Biochemist: The target is an exonuclease domain-containing protein from an Acidimicrobiaceae bacterium.

Target sequence: MDTSDPIENIPFDEAEFACFDFETTGFSPKRDRVIEVAVVIVQQGKVGETWTTLINPGDDIEVGASHIHGIKREWLEDAPTFAEIVGDLSPLLNNKVLVAHNANFDLGFLRAELSRADLLPKGQLFPHWDTMKAVDYAPTDAISRKLLDVSTAFGIEILNAHEALDDALAVAEIVAAVTPIIGNTIRFNTFSSPPGLVGSCTPVYRPEKS

Starting minibinder: QVVLSEEEEEELFALLEEIEARHQAEFAARGEDVEEAAPDIMEVVAEDFIRYLQENLGYSREEAEEILKLLQKLR

Here is the predicted structure of the unmutated complex.
């Protein structure tokens, strides 16, 4: 676990990134819940550690949007809750710059879930970058700002779109690809992530397709 | 299910971004921290966008919600 103080004004090519993706039951962080998370670490332009799990949203939550994310309610029954995964998630985010595609969406859910778990300190900041901005650096013109189209413009293949790990890997590959181009022209502060609960969860994965 | 062309998706996502920027500015004008208020902002943005689709483009509420889900997950 990294216990060092946050870093001020770190350039893009020196920062560590926590690239992440959530699958959710819907569009409202106030009414809907996170049901899958993936995090992929990028350090000095190199994609590294990955972590992913399904997340139990609670008994009274309808799992919507299954035609998008492909997650079935029964897969979530043995999965940890969001509160139970914070002890594993928080160290991955600590002293990183967070990255997501359409980042306000994922950050809104992150805040809502941490708040429900009573684990969101007042004044908590989440320095971040949104890979929708990566279109400015693509070697070919992207057809749109959608993750699949931006990925294609960088020559990155997504095997299973809308699965958290595959989407987070695409985000990470984009960050790796833009790192030598951006260099030190974009700078961030990092942050201390909220402390988690004691212990670690047992991740639950999507059933393998066979 | 609702099917959108790529041009329609881009136009509607740009509208969603515009609505979001307006509500962020309104929350900031009231002295609220936009980042801390993000879940509240996302809720009012969603309702504004859904209402726009219903009133101006003739979608049902269910269709408008599906469009919103698609736009945020098509990212």
């Amino acid at each position: 676990m990294d216990t060092s103080d946050p870093i001020e004004n770190i350039p893009f090519d020196e920062a560590e990134f926590a690239c992440f993706d959530f699958e959710t039951t819907g569009f409202s962080p106030k009414r809907d819940r996170v049901i899958e998370v993936a995090v992929v670490i990028v350090q000095q332009g190199k994609v590294g550690e990955t972590w992913t799990t399904l997340i139990n949203p609670g008994d009274d939550i309808e799992v919507g949007a299954s035609h998008i994310h492909g997650i079935k309610r029964e897969w979530l029954e043995d999965a940890p809750t969001f509160a139970e995964i914070v002890g594993d998630l928080s160290p991955l985010l600590n002293n990183k710059v967070l990255v997501a595609h359409n980042a306000n969406f994922d950050l809104g859910f992150l805040r809502a879930e941490l708040s429900r778990a009573d684990l969101l300190p007042k004044g908590q900041l989440f320095p971040h970058w949104d890979t929708m901005k990566a279109v400015d650096y693509a070697p070919t013109d992207a057809i749109s700002r959608k993750l699949l189209d931006v990925s294609t413009a960088f020559g990155i293949e997504i095997l299973n779109a809308h699965e958290a790990l595959d989407d987070a890997l695409a985000v990470a590959e984009i960050v790796a690809a833009v790192t030598p181009i951006i260099g030190n022209t974009i700078r961030f502060n990092t942050f201390s992530s909220p402390p988690g609960l004691v212990g670690s969860c047992t991740p639950v994965y999507r059933p393998e397709k066979s | 299910q609702v099917v959108l062309s790529e041009e329609e998706e881009e136009e509607l996502f740009a509208l969603l971004e515009e609505i979001e920027a307006r509500h962020q500015a309104e929350f900031a004008a009231r002295g609220e921290d936009v980042e801390e208020a993000a879940p509240d902002i996302m809720e009012v943005v969603a309702e504004d966008f859904i209402r726009y689709l219903q009133e101006n483009l003739g979608y049902s509420r269910e269709e408008a919600e599906e469009i919103l889900k698609l736009l945020q997950k098509l990212r």

Structural biologist: All structures and changes in binding here are computed, and none is confirmed by measurement.

Biochemist: The first step is A46→V, in the binder's second helix. What happens?

Structural biologist: A46 rests against the target's F27. The mutant is predicted to bind far more weakly. The binder shifts, and valine only grazes the target's F27, S28 and R31. There is probably too little room for a branched side chain.

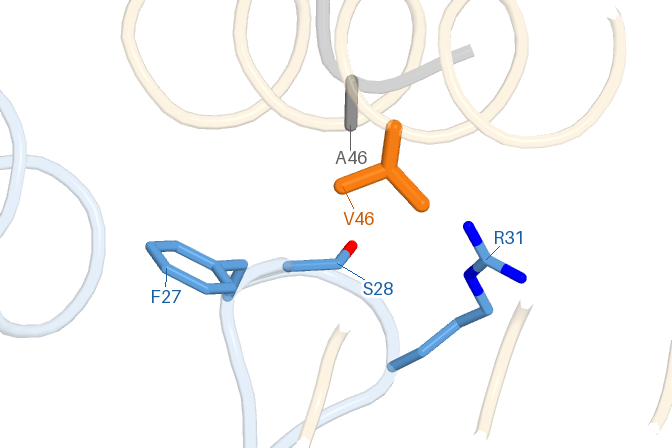
A46→V beside the target's F27, S28 and R31, with the old side chain gray, the new one orange and target residues blue. Only one of the repeated predictions is pictured each time, with dashes for its possible hydrogen bonds; the text counts only contacts that most of the models share.

Biochemist: What about F13→M, in the first helix?

Structural biologist: F13 lies against the target's N102, M132 and R145. Predicted binding is greatly reduced. Methionine finds no lasting contact, suggesting that a flexible chain cannot replace the broad, rigid ring.

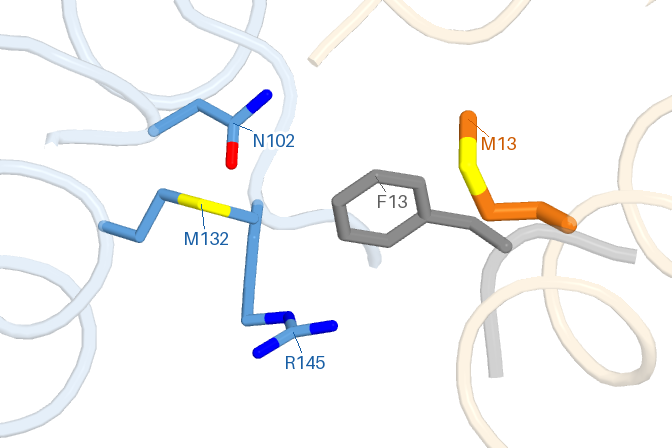
F13→M with the target's N102, M132 and R145.

Biochemist: And E6→W, E10→Q and E17→W together, in that same helix?

Structural biologist: E6 skims the target's I143, E10 touches its S144, and E17 forms a salt bridge with its R145. This design is far inferior by the score. It cannot be placed reliably on the target, so there are no new contacts to interpret. Losing that bridge may matter, but no mutation is isolated.

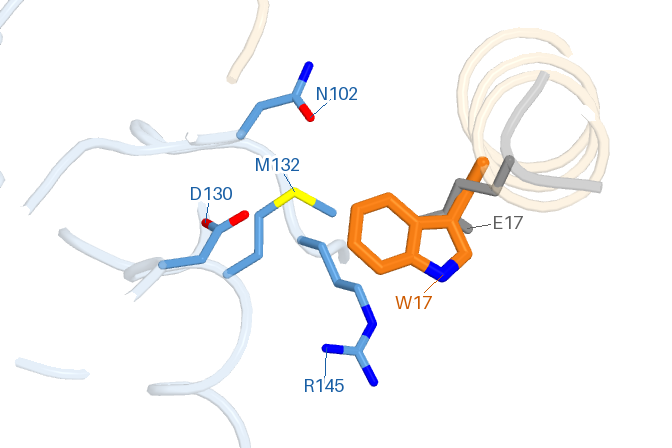
E17→W with the target's N102, D130, M132 and R145.

Biochemist: How does K69→F fare, in the third helix?

Structural biologist: K69 leans on the target's F27. Predicted affinity is higher, making this the best design so far. The ring keeps that contact and also reaches the target's T25, G26 and I68. It likely covers this largely nonpolar patch better than a charged lysine does.

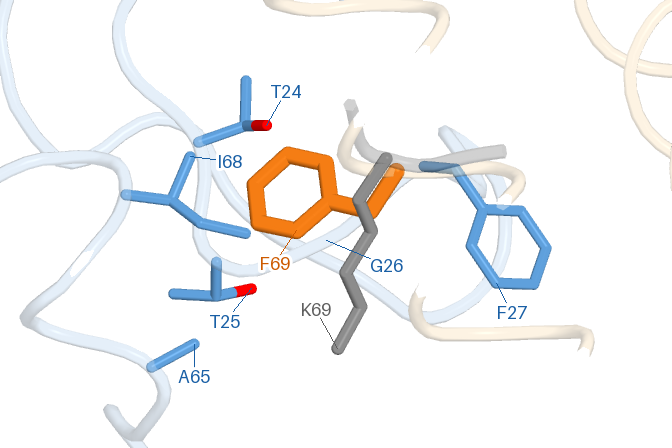
K69→F with the target's T24, T25, G26, F27, A65 and I68.

Biochemist: With F69 in place, what does P39→I do?

Structural biologist: P39, early in the second helix, touches the target's P29 and R111. The mutant is predicted to bind more tightly and is carried forward. Isoleucine touches both, plus the target's K30 and A112. It may fit better among these nonpolar groups and the carbon stems of the basic residues.

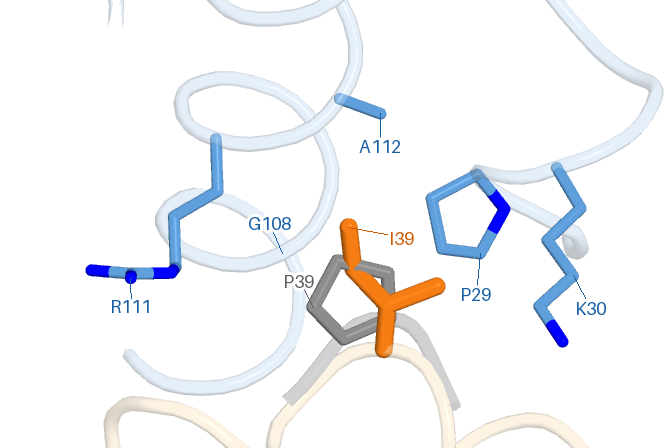
P39→I with the target's P29, K30, G108, R111 and A112.

Biochemist: Next, F13→W, A38→D and F69→L.

Structural biologist: F13 now contacts the target's K146, A38 brushes its R111, and F69 spans its T25, G26, F27, A65, I68 and F105. Predicted binding is reduced, so the set is dropped. Tryptophan meets the target's M132 instead, aspartate finds no stable partner, and leucine loses the target's T25 and A65. Any of these could contribute.

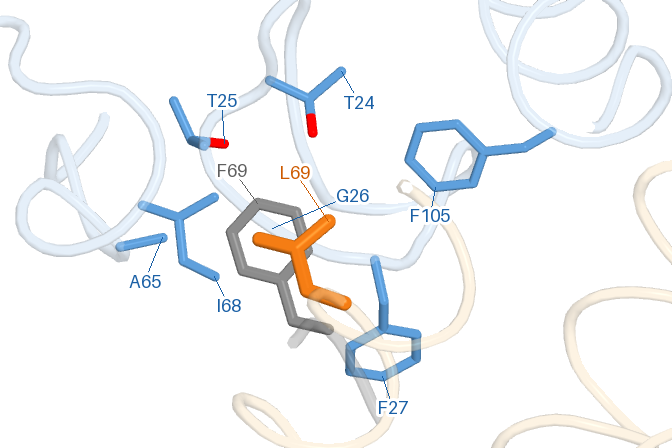
F69→L with the target's T24, T25, G26, F27, A65, I68 and F105.

Biochemist: What about reversing a third-helix charge with E66→R?

Structural biologist: In this model, E66 makes only glancing contact with the target's H67. The mutant is inferior by the score. Arginine's contact is just as faint, so the contacts don't explain the drop.

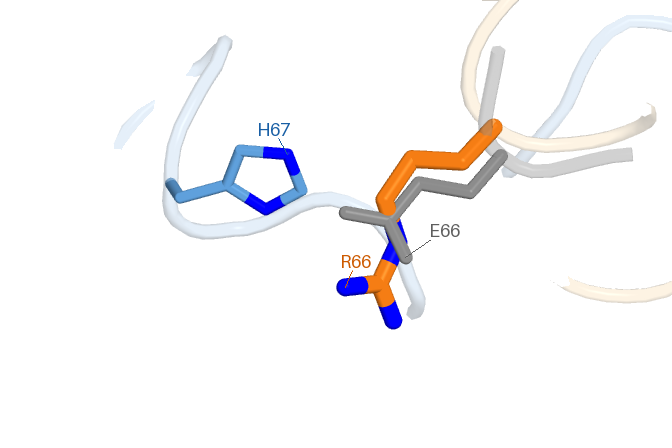
E66→R beside the target's H67.

Biochemist: And I39→S, F69→S and R75→Y together?

Structural biologist: I39 sits among the target's P29, K30, R111 and A112, while F69 covers the patch around its F27. The terminal R75 touches the target's N102 and M132 and makes a backbone hydrogen bond with its L147. Predicted binding is essentially unchanged, and the mutations are not kept. S39 hydrogen-bonds to the backbone of the target's G108, S69 nearly loses contact, and Y75 lies against the target's R145 and K146. Gains may offset losses, but neither I39 nor F69 appears indispensable.

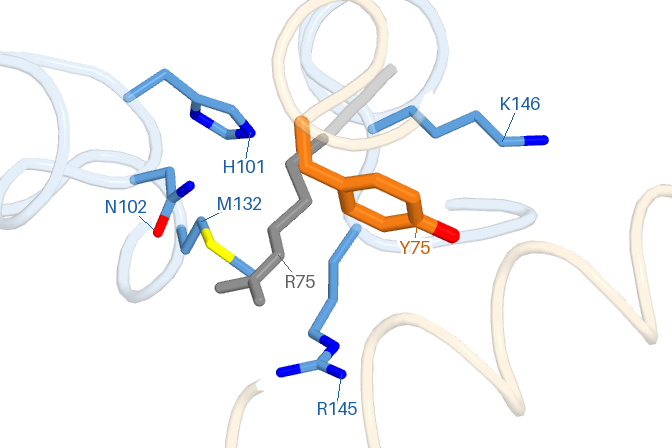
R75→Y with the target's H101, N102, M132, R145 and K146.

Biochemist: What comes of E36→L, A38→L and L70→Q?

Structural biologist: In the second helix, E36 skims the target's R111, G123 and L125, and A38 skims its R111. In the third, L70 touches the target's I68. The combination is superior by the score and becomes the best design so far. L36 settles against the target's G123 and L125, and L38 against its N104, L107 and G108, while Q70 only brushes its H67 and I68. The leucines plausibly bury more nonpolar surface, though no mutation can be credited alone.

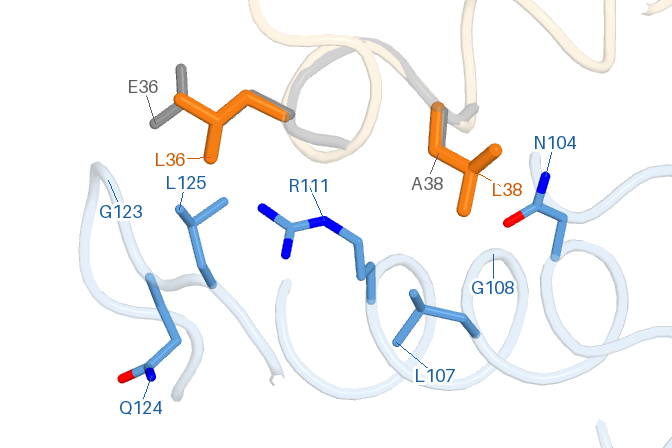
E36→L and A38→L with the target's N104, L107, G108, R111, G123, Q124 and L125.

Biochemist: On that background, what about E35→A, I39→T and E66→G?

Structural biologist: E35, in the loop before the second helix, forms a salt bridge with the target's R111, hydrogen-bonds to its F126 backbone and touches its L107 and L125. I39 sits by the target's P29 and A112, and E66 here hydrogen-bonds to its H67. Predicted affinity stays about level, so nothing is adopted. A35 retains only faint contact, T39 touches the target's P29 and G108, and G66 has no steady partner. The binder's L38 now reaches the target's R111, which might compensate.

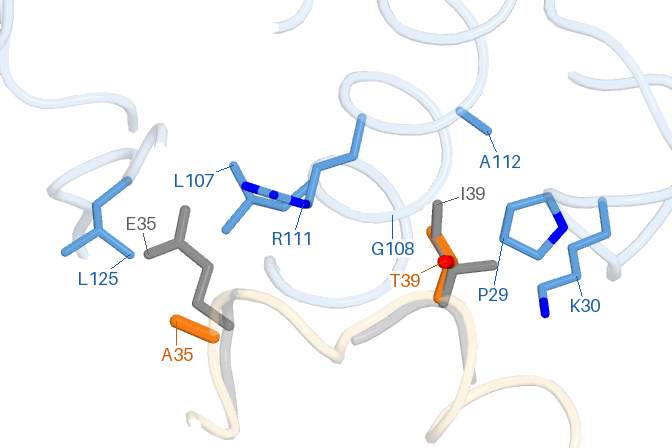
I39→T and E35→A with the target's P29, K30, L107, G108, R111, A112 and L125.

Biochemist: How about D40→N, in the second helix?

Structural biologist: D40 forms a salt bridge with the target's K30. Predicted binding hardly moves, and D40 stays. Asparagine only grazes that lysine. The bridge may be worth little because water competes for both charges.

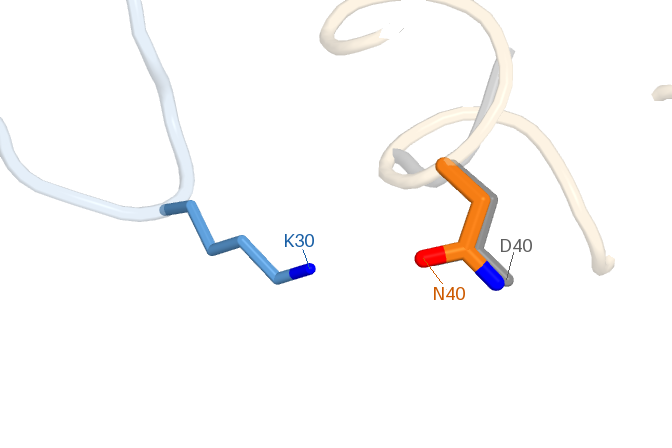
D40→N beside the target's K30.

Biochemist: And E43→Q, a turn further along?

Structural biologist: E43 hydrogen-bonds to the target's S28, touches its K30 and forms a salt bridge with its R31. The mutant is comparable by the score and is not kept. Glutamine retains only the contact with K30, but the binder's E65 now pairs with the target's R31, possibly making up the loss.

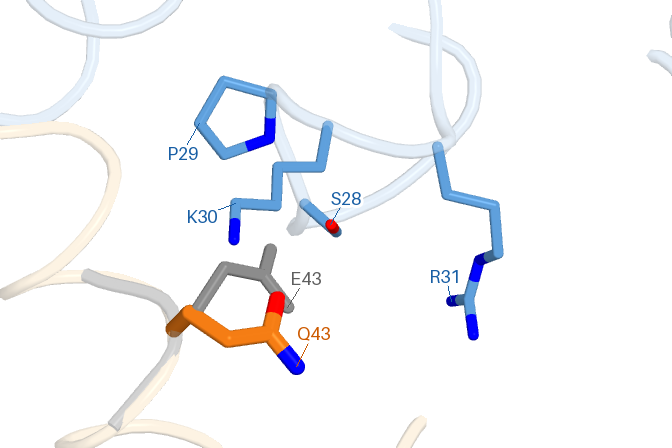
E43→Q with the target's S28, P29, K30 and R31.

Biochemist: What does R75→I do?

Structural biologist: R75 touches the target's M132 and hydrogen-bonds to its N102 and, backbone to backbone, its L147. The mutant is predicted to bind about as tightly, so arginine remains. Isoleucine keeps the backbone bond and touches the target's N102 and K146. As with tyrosine earlier, the positive charge seems dispensable.

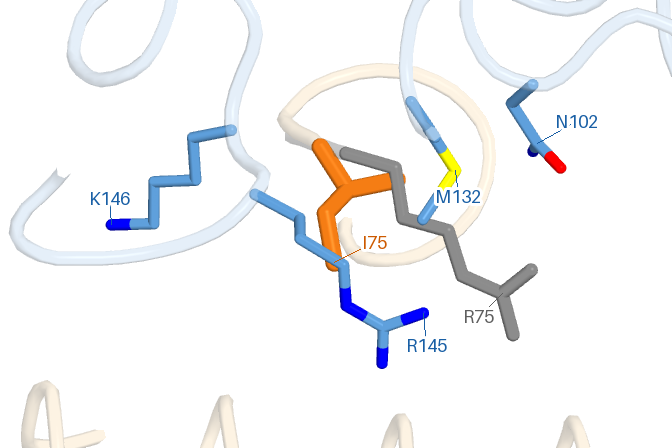
R75→I with the target's N102, M132, R145 and K146.

Biochemist: Now L36→F, L38→S and E43→L.

Structural biologist: L36 contacts the target's G123 and L125, L38 its N104, L107 and G108, and E43 its S28, K30 and R31. Predicted affinity is much lower, and the set is discarded. F36 keeps leucine's contacts and adds the target's R111, S38 only skims its G108 and R111, and L43 retains just its K30. Since glutamine at 43 loses the same bonds harmlessly, the lost packing at 38 is a reasonable suspect, though it is not isolated.

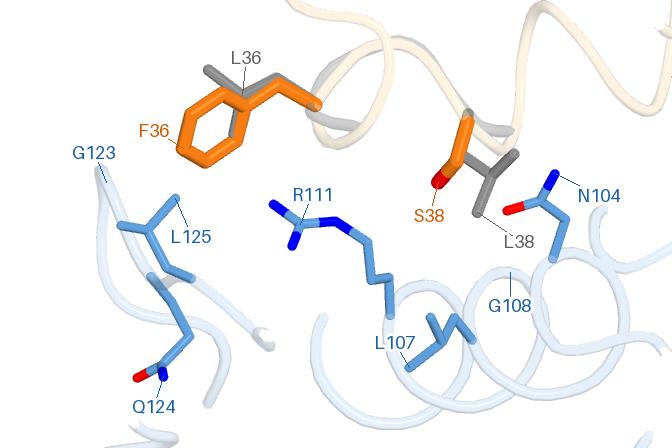
L36→F and L38→S with the target's N104, L107, G108, R111, G123, Q124 and L125.

Biochemist: And D33→R, in the loop before the second helix?

Structural biologist: D33 lightly brushes the target's L125. Predicted binding is about the same, so it is not adopted. Arginine makes fuller contact with that leucine, but this spot is probably too peripheral to matter.

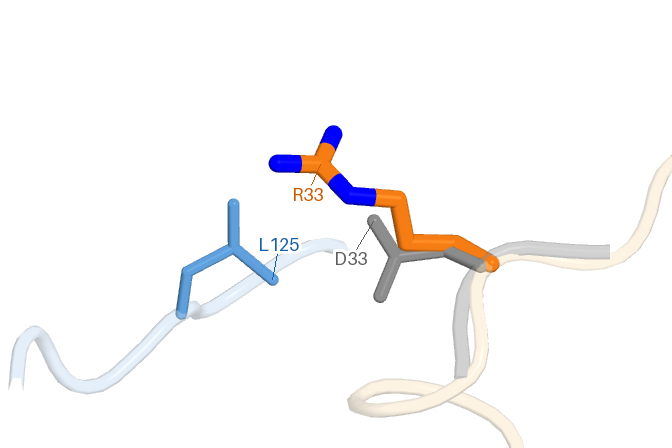
D33→R beside the target's L125.

Biochemist: Which design is best overall?

Structural biologist: The one carrying K69→F, P39→I, E36→L, A38→L and L70→Q, which is predicted to bind far more tightly than the start.

Final sequence: QVVLSEEEEEELFALLEEIEARHQAEFAARGEDVELALIDIMEVVAEDFIRYLQENLGYSREEAEEILFQLQKLR

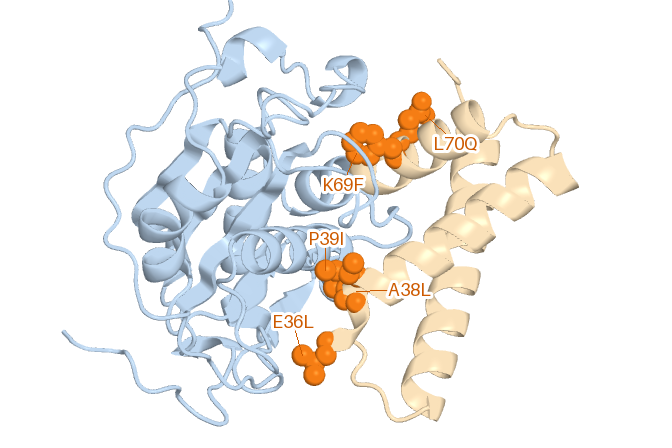
The final complex, with the target pale blue, the binder pale orange and side chains that differ from the start as orange spheres.

Biochemist: So what does this target want from a binder?

Structural biologist: The predictions favor well-fitted nonpolar side chains. Around the target's F27, that means a small alanine at binder position 46 and phenylalanine at 69. Along the target's P29 and its helix from N104 to A112, they favor isoleucine at 39 and leucine at 38, with leucine at 36 reaching the target's L125. The leucines are supported only as a set with Q70, and small polar residues at 39 and 69 are tolerated in some combinations. The binder's F13 is worth keeping near the target's R145 and K146.

Individual charges at binder positions 33, 40, 43 and 75 appear to matter less. The predictions argue against valine at 46, methionine at 13 and arginine at 66. They also disfavor replacing the first helix's E6, E10 and E17 together and, less certainly, putting a small polar residue at 38.